# Reading a Minibinder's Interface with Glutathione Synthase

The target is glutathione synthase from Chryseobacterium, shown here as a sequence that may be one domain of the protein.

Target sequence: MLNRNFTKAEFILNNENQYQLEFSIKEIGQGSNLTVERKNENGEYETIQAMITRLNDQIFIKWSEPFDGRLIFEK

Starting minibinder, 89 residues: GNKGKKIEKFTEEEKARFRKVAEEKLEEARKEAGGSKKLQKLIDEVVEAAVKKLNRYAKMAGEGSTADEIIEFTANHVQKLALYLVRKQ

Every structure and every effect on binding described below is computed from models, and none has been tested at the bench.

## 1. K53R/L85F

Problem: Two substitutions go into the starting design. On binder helix 2, the Lys53 side chain hydrogen-bonds to the backbone of the target's Glu10 and packs against its Ile12. On helix 3, binder Leu85 rests on the target's Lys8 and Pro66. How does the K53R/L85F mutant compare with the running best in its binding to the target?

Solution: It is predicted to bind better, and becomes the running best. Arg53 now packs on the target's Glu10 and forms a salt bridge with it, though it also sits near the like-charged Arg4. Phe85 keeps both of Leu85's contacts. Elsewhere, binder Lys59 gains a salt bridge with the target's Glu22, while Leu81 loses its packing on Pro66. The new charge pairing at Glu10 probably helps, but the two substitutions were not separated.

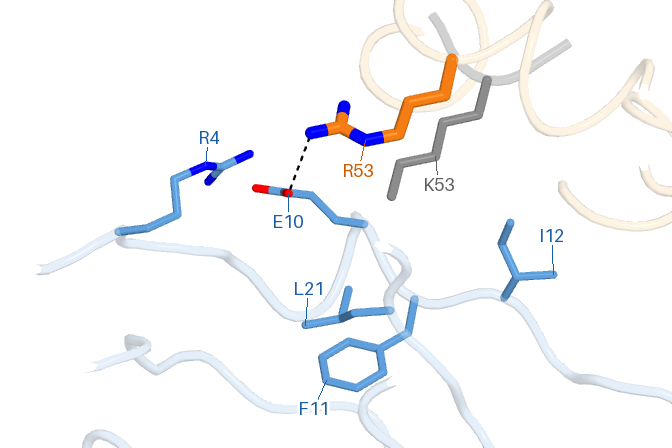
K53R on the binder, old side chain in gray and new one in orange, beside the target's Arg4, Glu10 and Ile12 in blue. Each close-up shows one of several predicted models, with close polar atoms joined by dashes; the text goes by what most predictions agree on, which may be fewer bonds.

## 2. L42W/E45L

Problem: Binder Leu42 packs on the target's Lys8, and one turn along helix 2 Glu45 only grazes Ala9. Is the effect of L42W/E45L on affinity positive, negative, or null?

Solution: Negative, and by a large margin in the prediction; the running best stays as it was. Trp42 actually touches more, reaching both Lys8 and Ala9 of the target, while Leu45 still just brushes Ala9. The contacts do not explain the drop. One possibility is that the bulk of Trp42 is poorly accommodated here, though Leu45 may share the blame.

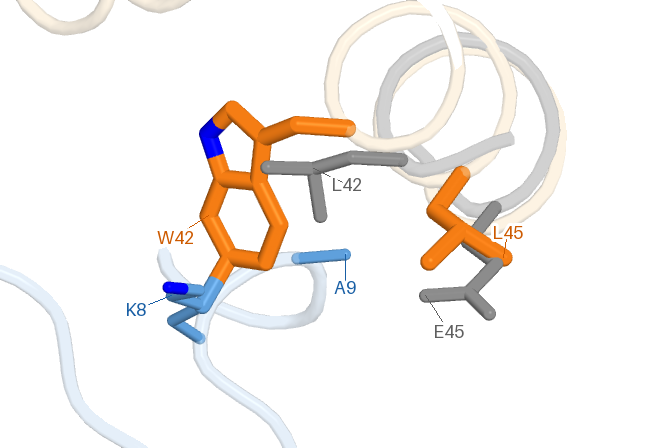
L42W/E45L on the binder, with the target's Lys8 and Ala9.

## 3. E45Y/H77E

Problem: Glu45 of the binder has only a slight contact with the target's Ala9. His77, on helix 3, packs against the target's Ile12. Would E45Y/H77E leave the binder binding the target any differently from the running best?

Solution: Yes, more weakly, according to the model, so the running best is unchanged. Tyr45 touches Ala9 no more firmly than Glu45 did, and Glu77 now barely meets Ile12. Binder Arg53 also loses its packing and salt bridge with the target's Glu10, along with its closeness to Arg4. A negatively charged side chain is likely a poor partner for greasy Ile12, but the pair cannot be untangled.

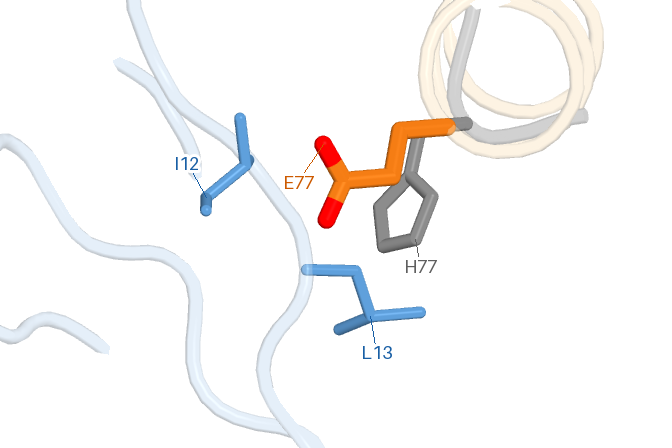
H77E on the binder, with the target's Ile12 and Leu13.

## 4. A49I

Problem: Ala49 sits on binder helix 2, facing the target's Glu10, on which it packs. Could A49I weaken the interaction with the target?

Solution: Unlikely; it is predicted to strengthen it, and the mutant becomes the running best. Ile49 packs on both Ala9 and Glu10 of the target. Nearby, binder Glu45 gains a hydrogen bond to Thr7 and packs on Ala9, and the Arg53 side chain hydrogen-bonds to the backbone of Glu10. The likely reason is size: the larger hydrophobic side chain covers more of the target than a methyl group can.

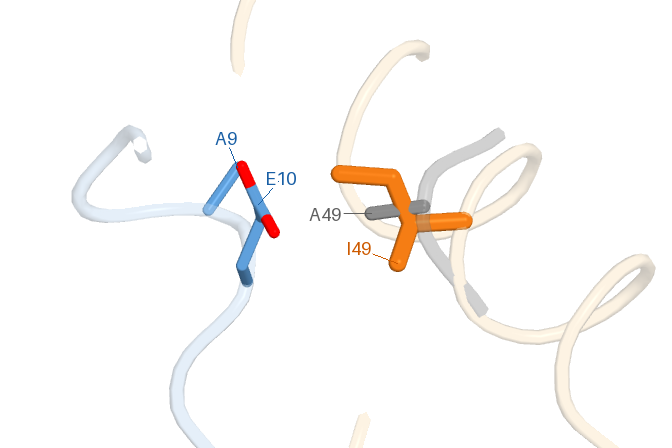
A49I on the binder, with the target's Ala9 and Glu10.

## 5. I49M/L81Q

Problem: The newly placed Ile49 packs on the target's Ala9 and Glu10. Leu81, on binder helix 3, packs on Ala9, Tyr19 and Pro66. Does I49M/L81Q leave binding intact?

Solution: No, it is predicted to impair binding severely, and the running best stands. The model does not place this mutant reliably against the target, so there are no new contacts to interpret. Putting a polar amide where Leu81 meets a largely hydrophobic patch is a plausible cause, but I49M came with it and may contribute.

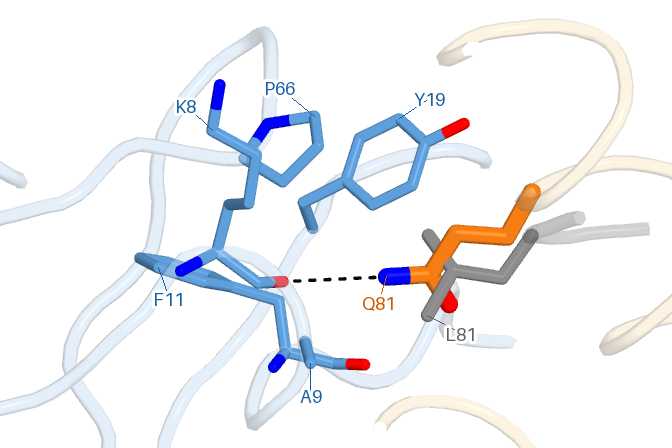
L81Q on the binder, with the target's Ala9, Tyr19 and Pro66.

## 6. L81I/K88L

Problem: Leu81 again packs on the target's Ala9, Tyr19 and Pro66, while Lys88, near the end of binder helix 3, forms a salt bridge with Glu65. Does the binder bind the target better with L81I/K88L?

Solution: No, much worse by prediction, and the running best is kept. Ile81 packs on the target's Leu13 instead of its former three partners, and Leu88 has no lasting contact. Binder His77 loses Ile12 and Phe85 loses Ala9; a new hydrogen bond from the backbone of Met60 to the target's Asn15 does not make up for this. Leucine cannot replace the charge pairing of Lys88, which probably accounts for part of the loss.

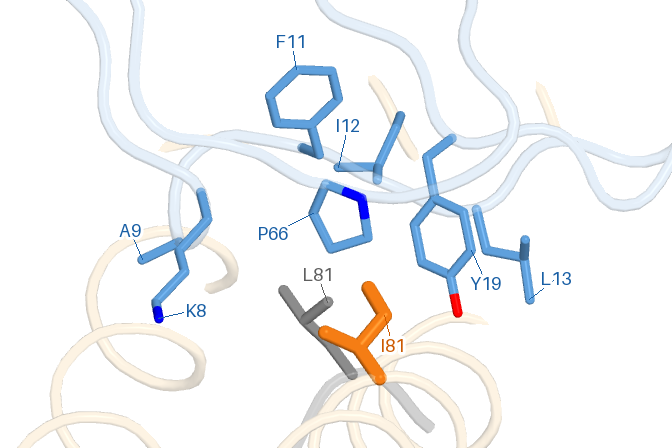
L81I on the binder, with the target's Ala9, Leu13, Tyr19 and Pro66.

## 7. I49K/R53K

Problem: Binder Ile49 packs on the target's Ala9 and Glu10. Arg53 packs on Glu10, forms a salt bridge with it, and hydrogen-bonds through its side chain to Glu10's backbone. How does the I49K/R53K mutant compare with the running best in its binding to the target?

Solution: It is expected to bind far worse, so nothing is carried forward. Lys49 still packs on Ala9 and Glu10. Lys53 keeps the hydrogen bond to Glu10's backbone and packs on Ile12, but the salt bridge is gone. Binder Arg56 gains packing on Ile12, and Leu81 loses Ala9. The lost charge pairing is a likely factor, with the separate effect of Lys49 unknown.

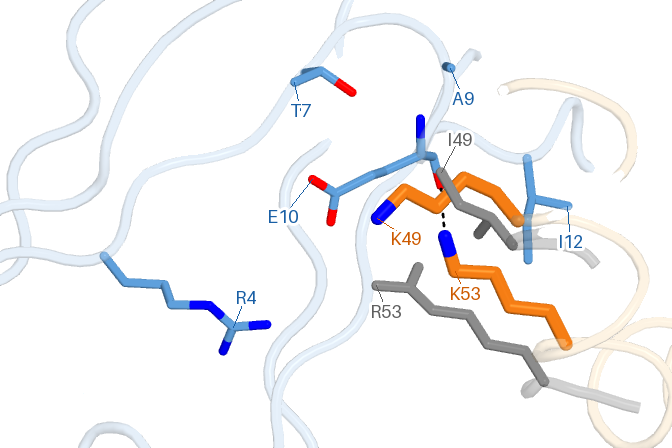
I49K/R53K on the binder, with the target's Ala9, Glu10 and Ile12.

## 8. V46I/Y57V

Problem: Two more helix 2 positions change together. Binder Val46 packs on the target's Ala9, and Tyr57 packs on Ile12. Is the effect of V46I/Y57V on affinity positive, negative, or null?

Solution: Negative in the prediction, and strongly so; the running best remains. Ile46 still packs on Ala9, but Val57 has no stable contact with the target. Binder Arg53 loses its salt bridge with Glu10, and Met60 loses its packing on Ile12 and Asn14. Valine is probably too small to do Tyr57's work against Ile12, although V46I has not been ruled out as a contributor.

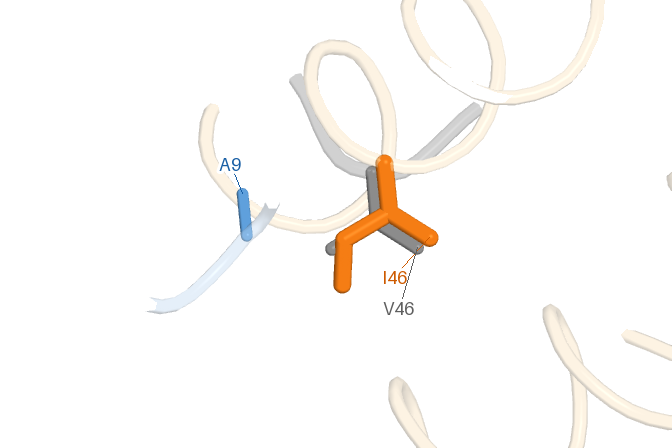
V46I on the binder, with the target's Ala9.

## 9. F73Y

Problem: Phe73, at the start of binder helix 3, makes no lasting contact with the target. F73Y adds a hydroxyl group to the same ring. Would it leave the binder binding the target any differently from the running best?

Solution: Yes, more weakly, the model suggests, and Phe73 stays. Tyr73 just grazes the target's Asn15, and binder Leu81 loses its packing on Ala9. A likely reading is that the added polar group finds no hydrogen bond here to repay it.

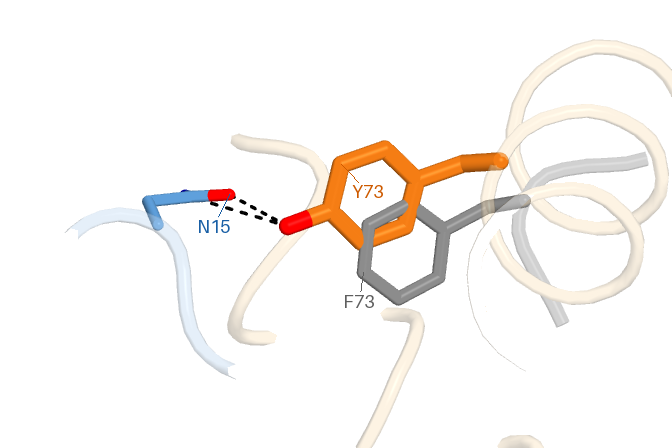
F73Y on the binder, with the target's Asn15.

## 10. L42I

Problem: Binder Leu42 packs on the target's Lys8. L42I keeps the side chain hydrophobic and the same size, but moves its branch closer to the backbone. Could this weaken the interaction with the target?

Solution: Yes, it likely weakens it, so Leu42 is retained. Ile42 scarcely reaches Lys8. With size and polarity matched, the difference in shape is the probable cause.

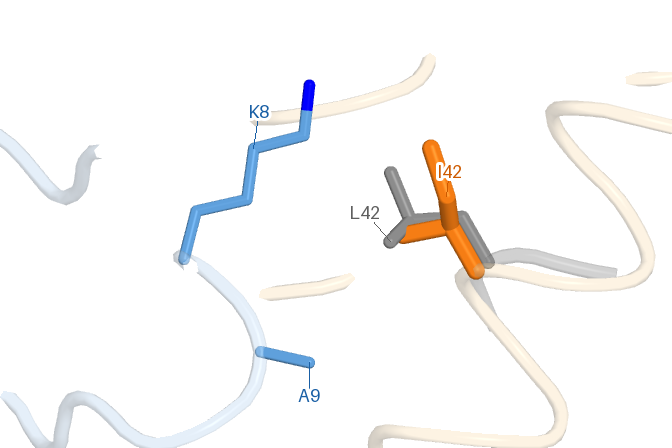
L42I on the binder, with the target's Lys8 and Ala9.

## 11. H77Q

Problem: Binder His77 packs on the target's Ile12 and Leu13, and its side chain hydrogen-bonds to the backbone of Leu13. Does H77Q leave binding intact?

Solution: Yes, and it is predicted to improve it; the mutant becomes the running best. Gln77 keeps the hydrogen bond to Leu13's backbone but gives up the packing, and binder Leu81 no longer packs on Ala9. The retained bond shows that a neutral amide can serve here, yet the contacts alone do not explain why the prediction rises.

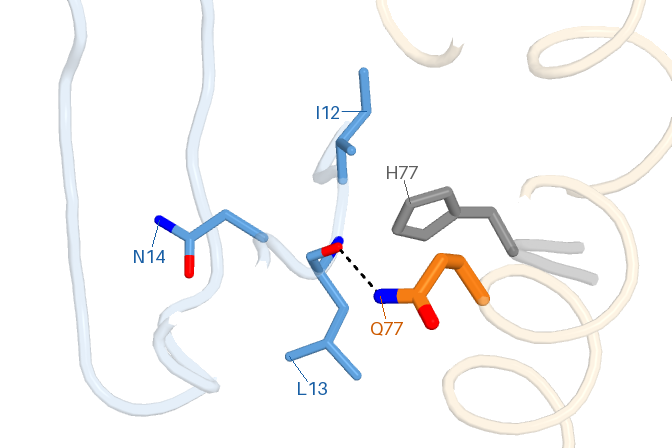
H77Q on the binder, with the target's Ile12, Leu13 and Asn14.

## 12. A16K

Problem: Ala16 lies on binder helix 1, with no lasting contact with the target. Does the binder bind the target better with A16K?

Solution: No, far worse by prediction, and the running best is unchanged. Lys16 does not touch the target either. The differences lie elsewhere: binder Arg56 loses packing on Glu22, Tyr57 on Ile12 and Met60 on Asn14, while Leu81 regains Ala9. Why a distant lysine should bring these losses is not clear from the contacts.

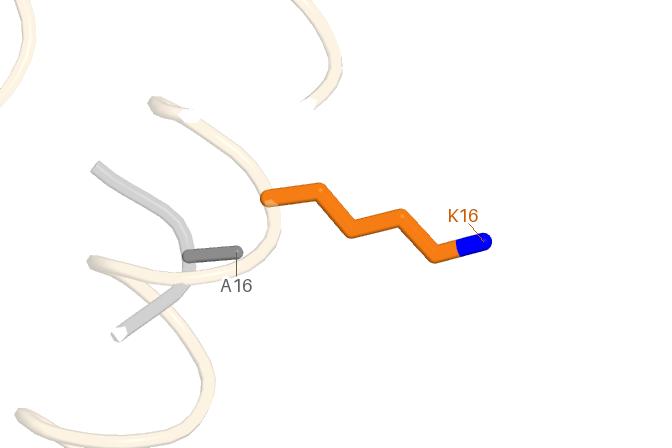
A16K on the binder's helix 1, with no target residue close enough to be drawn.

## 13. M60Y

Problem: Met60, on binder helix 2, packs on the target's Ile12 and Asn14, and its backbone hydrogen-bonds to Asn15. How does the M60Y mutant compare with the running best in its binding to the target?

Solution: It is predicted to bind worse, so Met60 stays. Tyr60 still packs on Ile12 and gains a hydrogen bond to Glu22, but the contacts with Asn14 and Asn15 disappear. Binder Lys80 also loses its packing on Leu13, while Leu81 gains Ala9. The rigid ring probably fits this spot less well than methionine's flexible chain.

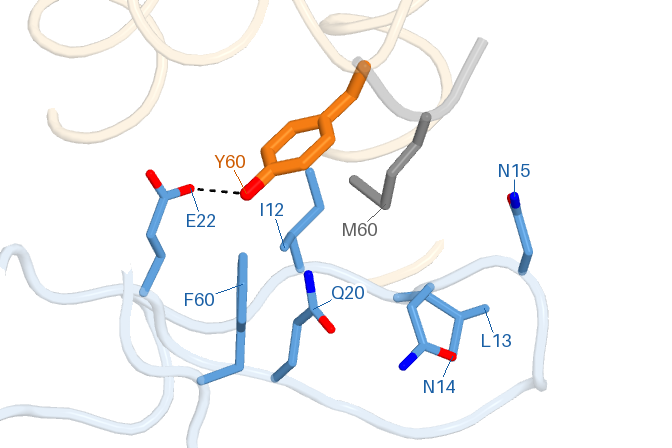
M60Y on the binder, with the target's Ile12, Asn14, Asn15 and Glu22.

## 14. F85Y

Problem: Binder Phe85 packs on the target's Lys8 and Pro66. Is the effect of F85Y on affinity positive, negative, or null?

Solution: Negative, with a large predicted loss, and Phe85 is kept. The model gives no dependable placement for this mutant, so its contacts cannot be read. As the only change is a hydroxyl group, added polarity at a packed position is the natural suspect.

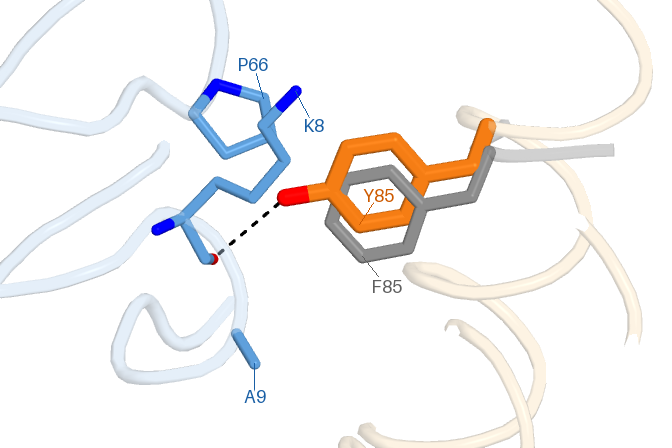
F85Y on the binder, with the target's Lys8 and Pro66.

## 15. M60A

Problem: Met60 returns, this time cut back to a methyl group. In the running best it packs on the target's Ile12 and Asn14, with its backbone bonded to Asn15. Would M60A leave the binder binding the target any differently?

Solution: Yes, much more weakly in the prediction, and the running best holds. Ala60 has no stable contact with the target, and binder Gln77 loses its hydrogen bond to Leu13's backbone; Leu81 gains Ala9. Alanine is most likely too short to fill the space beside Ile12.

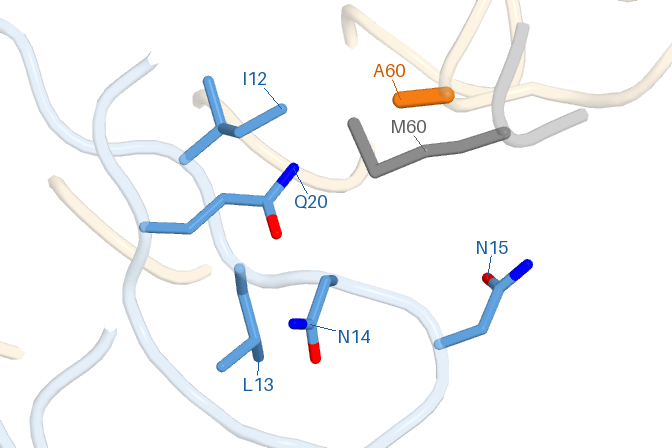
M60A on the binder, with the target's Ile12, Asn14 and Asn15.

## 16. F85M

Problem: F85M replaces the aromatic ring that packs on the target's Lys8 and Pro66 with a flexible, still hydrophobic chain. Could it weaken the interaction with the target?

Solution: Yes, it likely weakens it greatly, so Phe85 remains. Met85 still packs on Lys8 but loses Pro66, and binder Tyr84 gains packing on Glu65. The flat ring seems better suited to proline than a flexible chain.

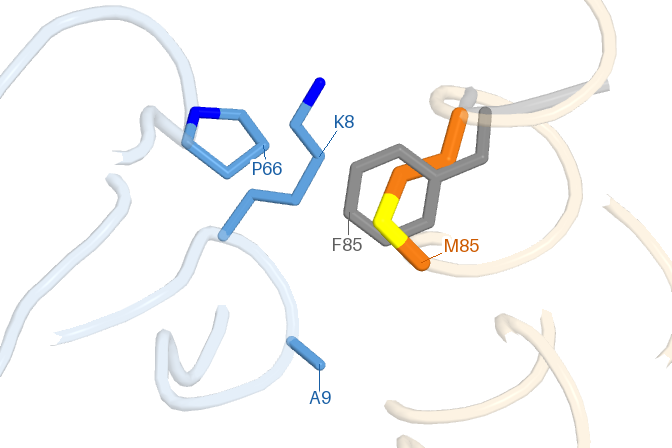
F85M on the binder, with the target's Lys8 and Pro66.

## 17. E45M

Problem: Binder Glu45 now packs on the target's Ala9. Does E45M, which swaps its charge for a hydrophobic chain, leave binding intact?

Solution: No, it is predicted to impair binding badly, and Glu45 stays. Met45 packs on Ala9 just as Glu45 did, and binder Arg53 even moves out of range of the like-charged Arg4. The listed contacts therefore do not account for the loss.

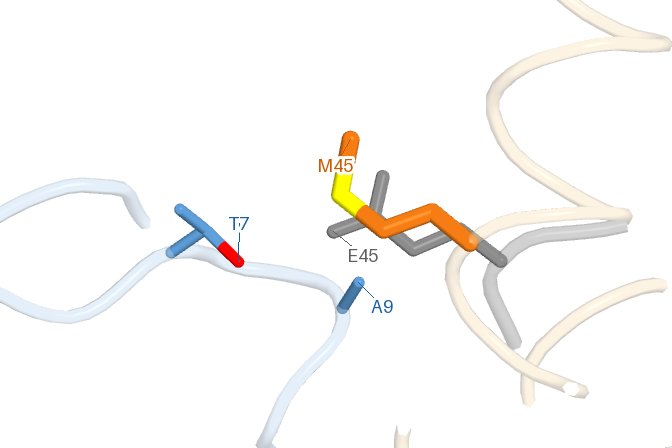
E45M on the binder, with the target's Thr7 and Ala9.

## 18. V51A/F73Y

Problem: Val51, on binder helix 2, has no lasting contact with the target, and Phe73 only grazes Asn15. F73Y is tried again, now alongside V51A and with Gln77 in place. Does the binder bind the target better with V51A/F73Y?

Solution: Yes, better, in the model's estimate, and both substitutions join the running best. Ala51 still does not touch the target, but Tyr73 now hydrogen-bonds to Asn15. That bond may be what the earlier F73Y mutant lacked, though V51A could equally matter.

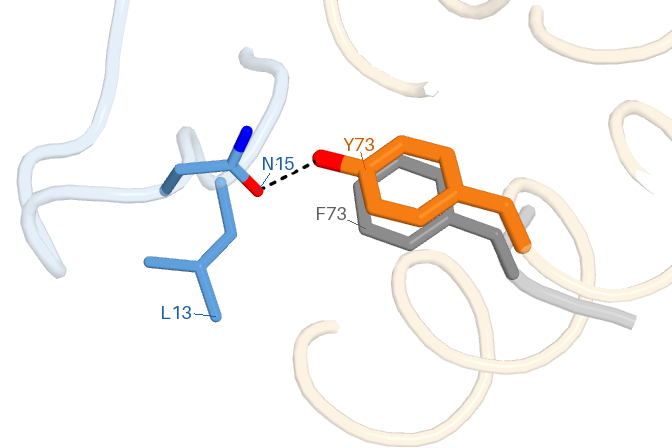
F73Y on the binder, with the target's Leu13 and Asn15.

## The overall best

The last mutant is the overall best, predicted to bind far better than the starting design. It carries K53R, L85F, A49I, H77Q, V51A and F73Y.

Final sequence: GNKGKKIEKFTEEEKARFRKVAEEKLEEARKEAGGSKKLQKLIDEVVEIAAKRLNRYAKMAGEGSTADEIIEYTANQVQKLALYFVRKQ

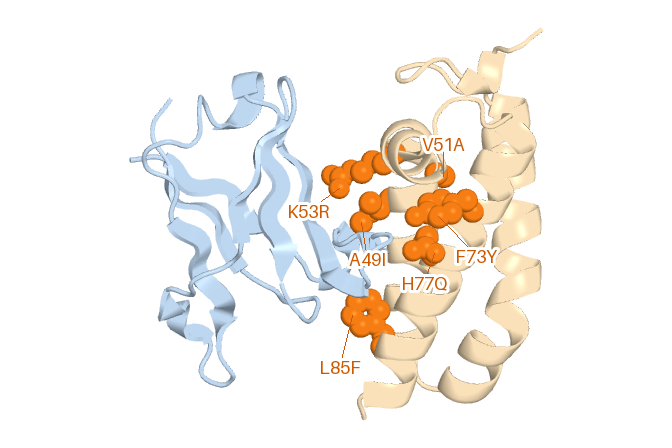
The final complex, with the target in pale blue, the binder in pale orange, and the side chains that differ from the start as orange spheres.

## What this target wants from a binder

The predictions favor a hydrophobic stripe on helix 2. Leu42 suits Lys8 better than isoleucine does, and the tryptophan mutant also fell, though in company with E45L. Isoleucine at 49 beats alanine over Ala9 and Glu10. At 60, methionine outperforms both the bulkier tyrosine and the shorter alanine beside Ile12. Tyr57 also appears worth keeping against Ile12, though its only test was paired.

Charge belongs around that stripe. Arginine at 53 looks well matched to Glu10, but both tests of that position were paired. Arg56 and Lys59 face Glu22, and Lys88 faces Glu65; the first two were never varied, and Lys88 only alongside Leu81. Glu45 is best left alone, since all three replacements lowered the prediction, the methionine on its own.

On helix 3, phenylalanine at 85 is favored against Lys8 and Pro66, and neither a hydroxyl nor a flexible chain is tolerated there. Leu81 seems to need its hydrophobic shape near Tyr19 and Pro66, with the caveat that it was always changed with a partner. A neutral hydrogen-bonding side chain, glutamine, suits position 77 by Leu13. Tyrosine at 73 looks useful only when it bonds to Asn15.

Above all, the predictions advise against polar groups at packed hydrophobic positions, side chains too short to reach Ile12, and the assumption that a residue far from the target, such as Ala16, is free to change.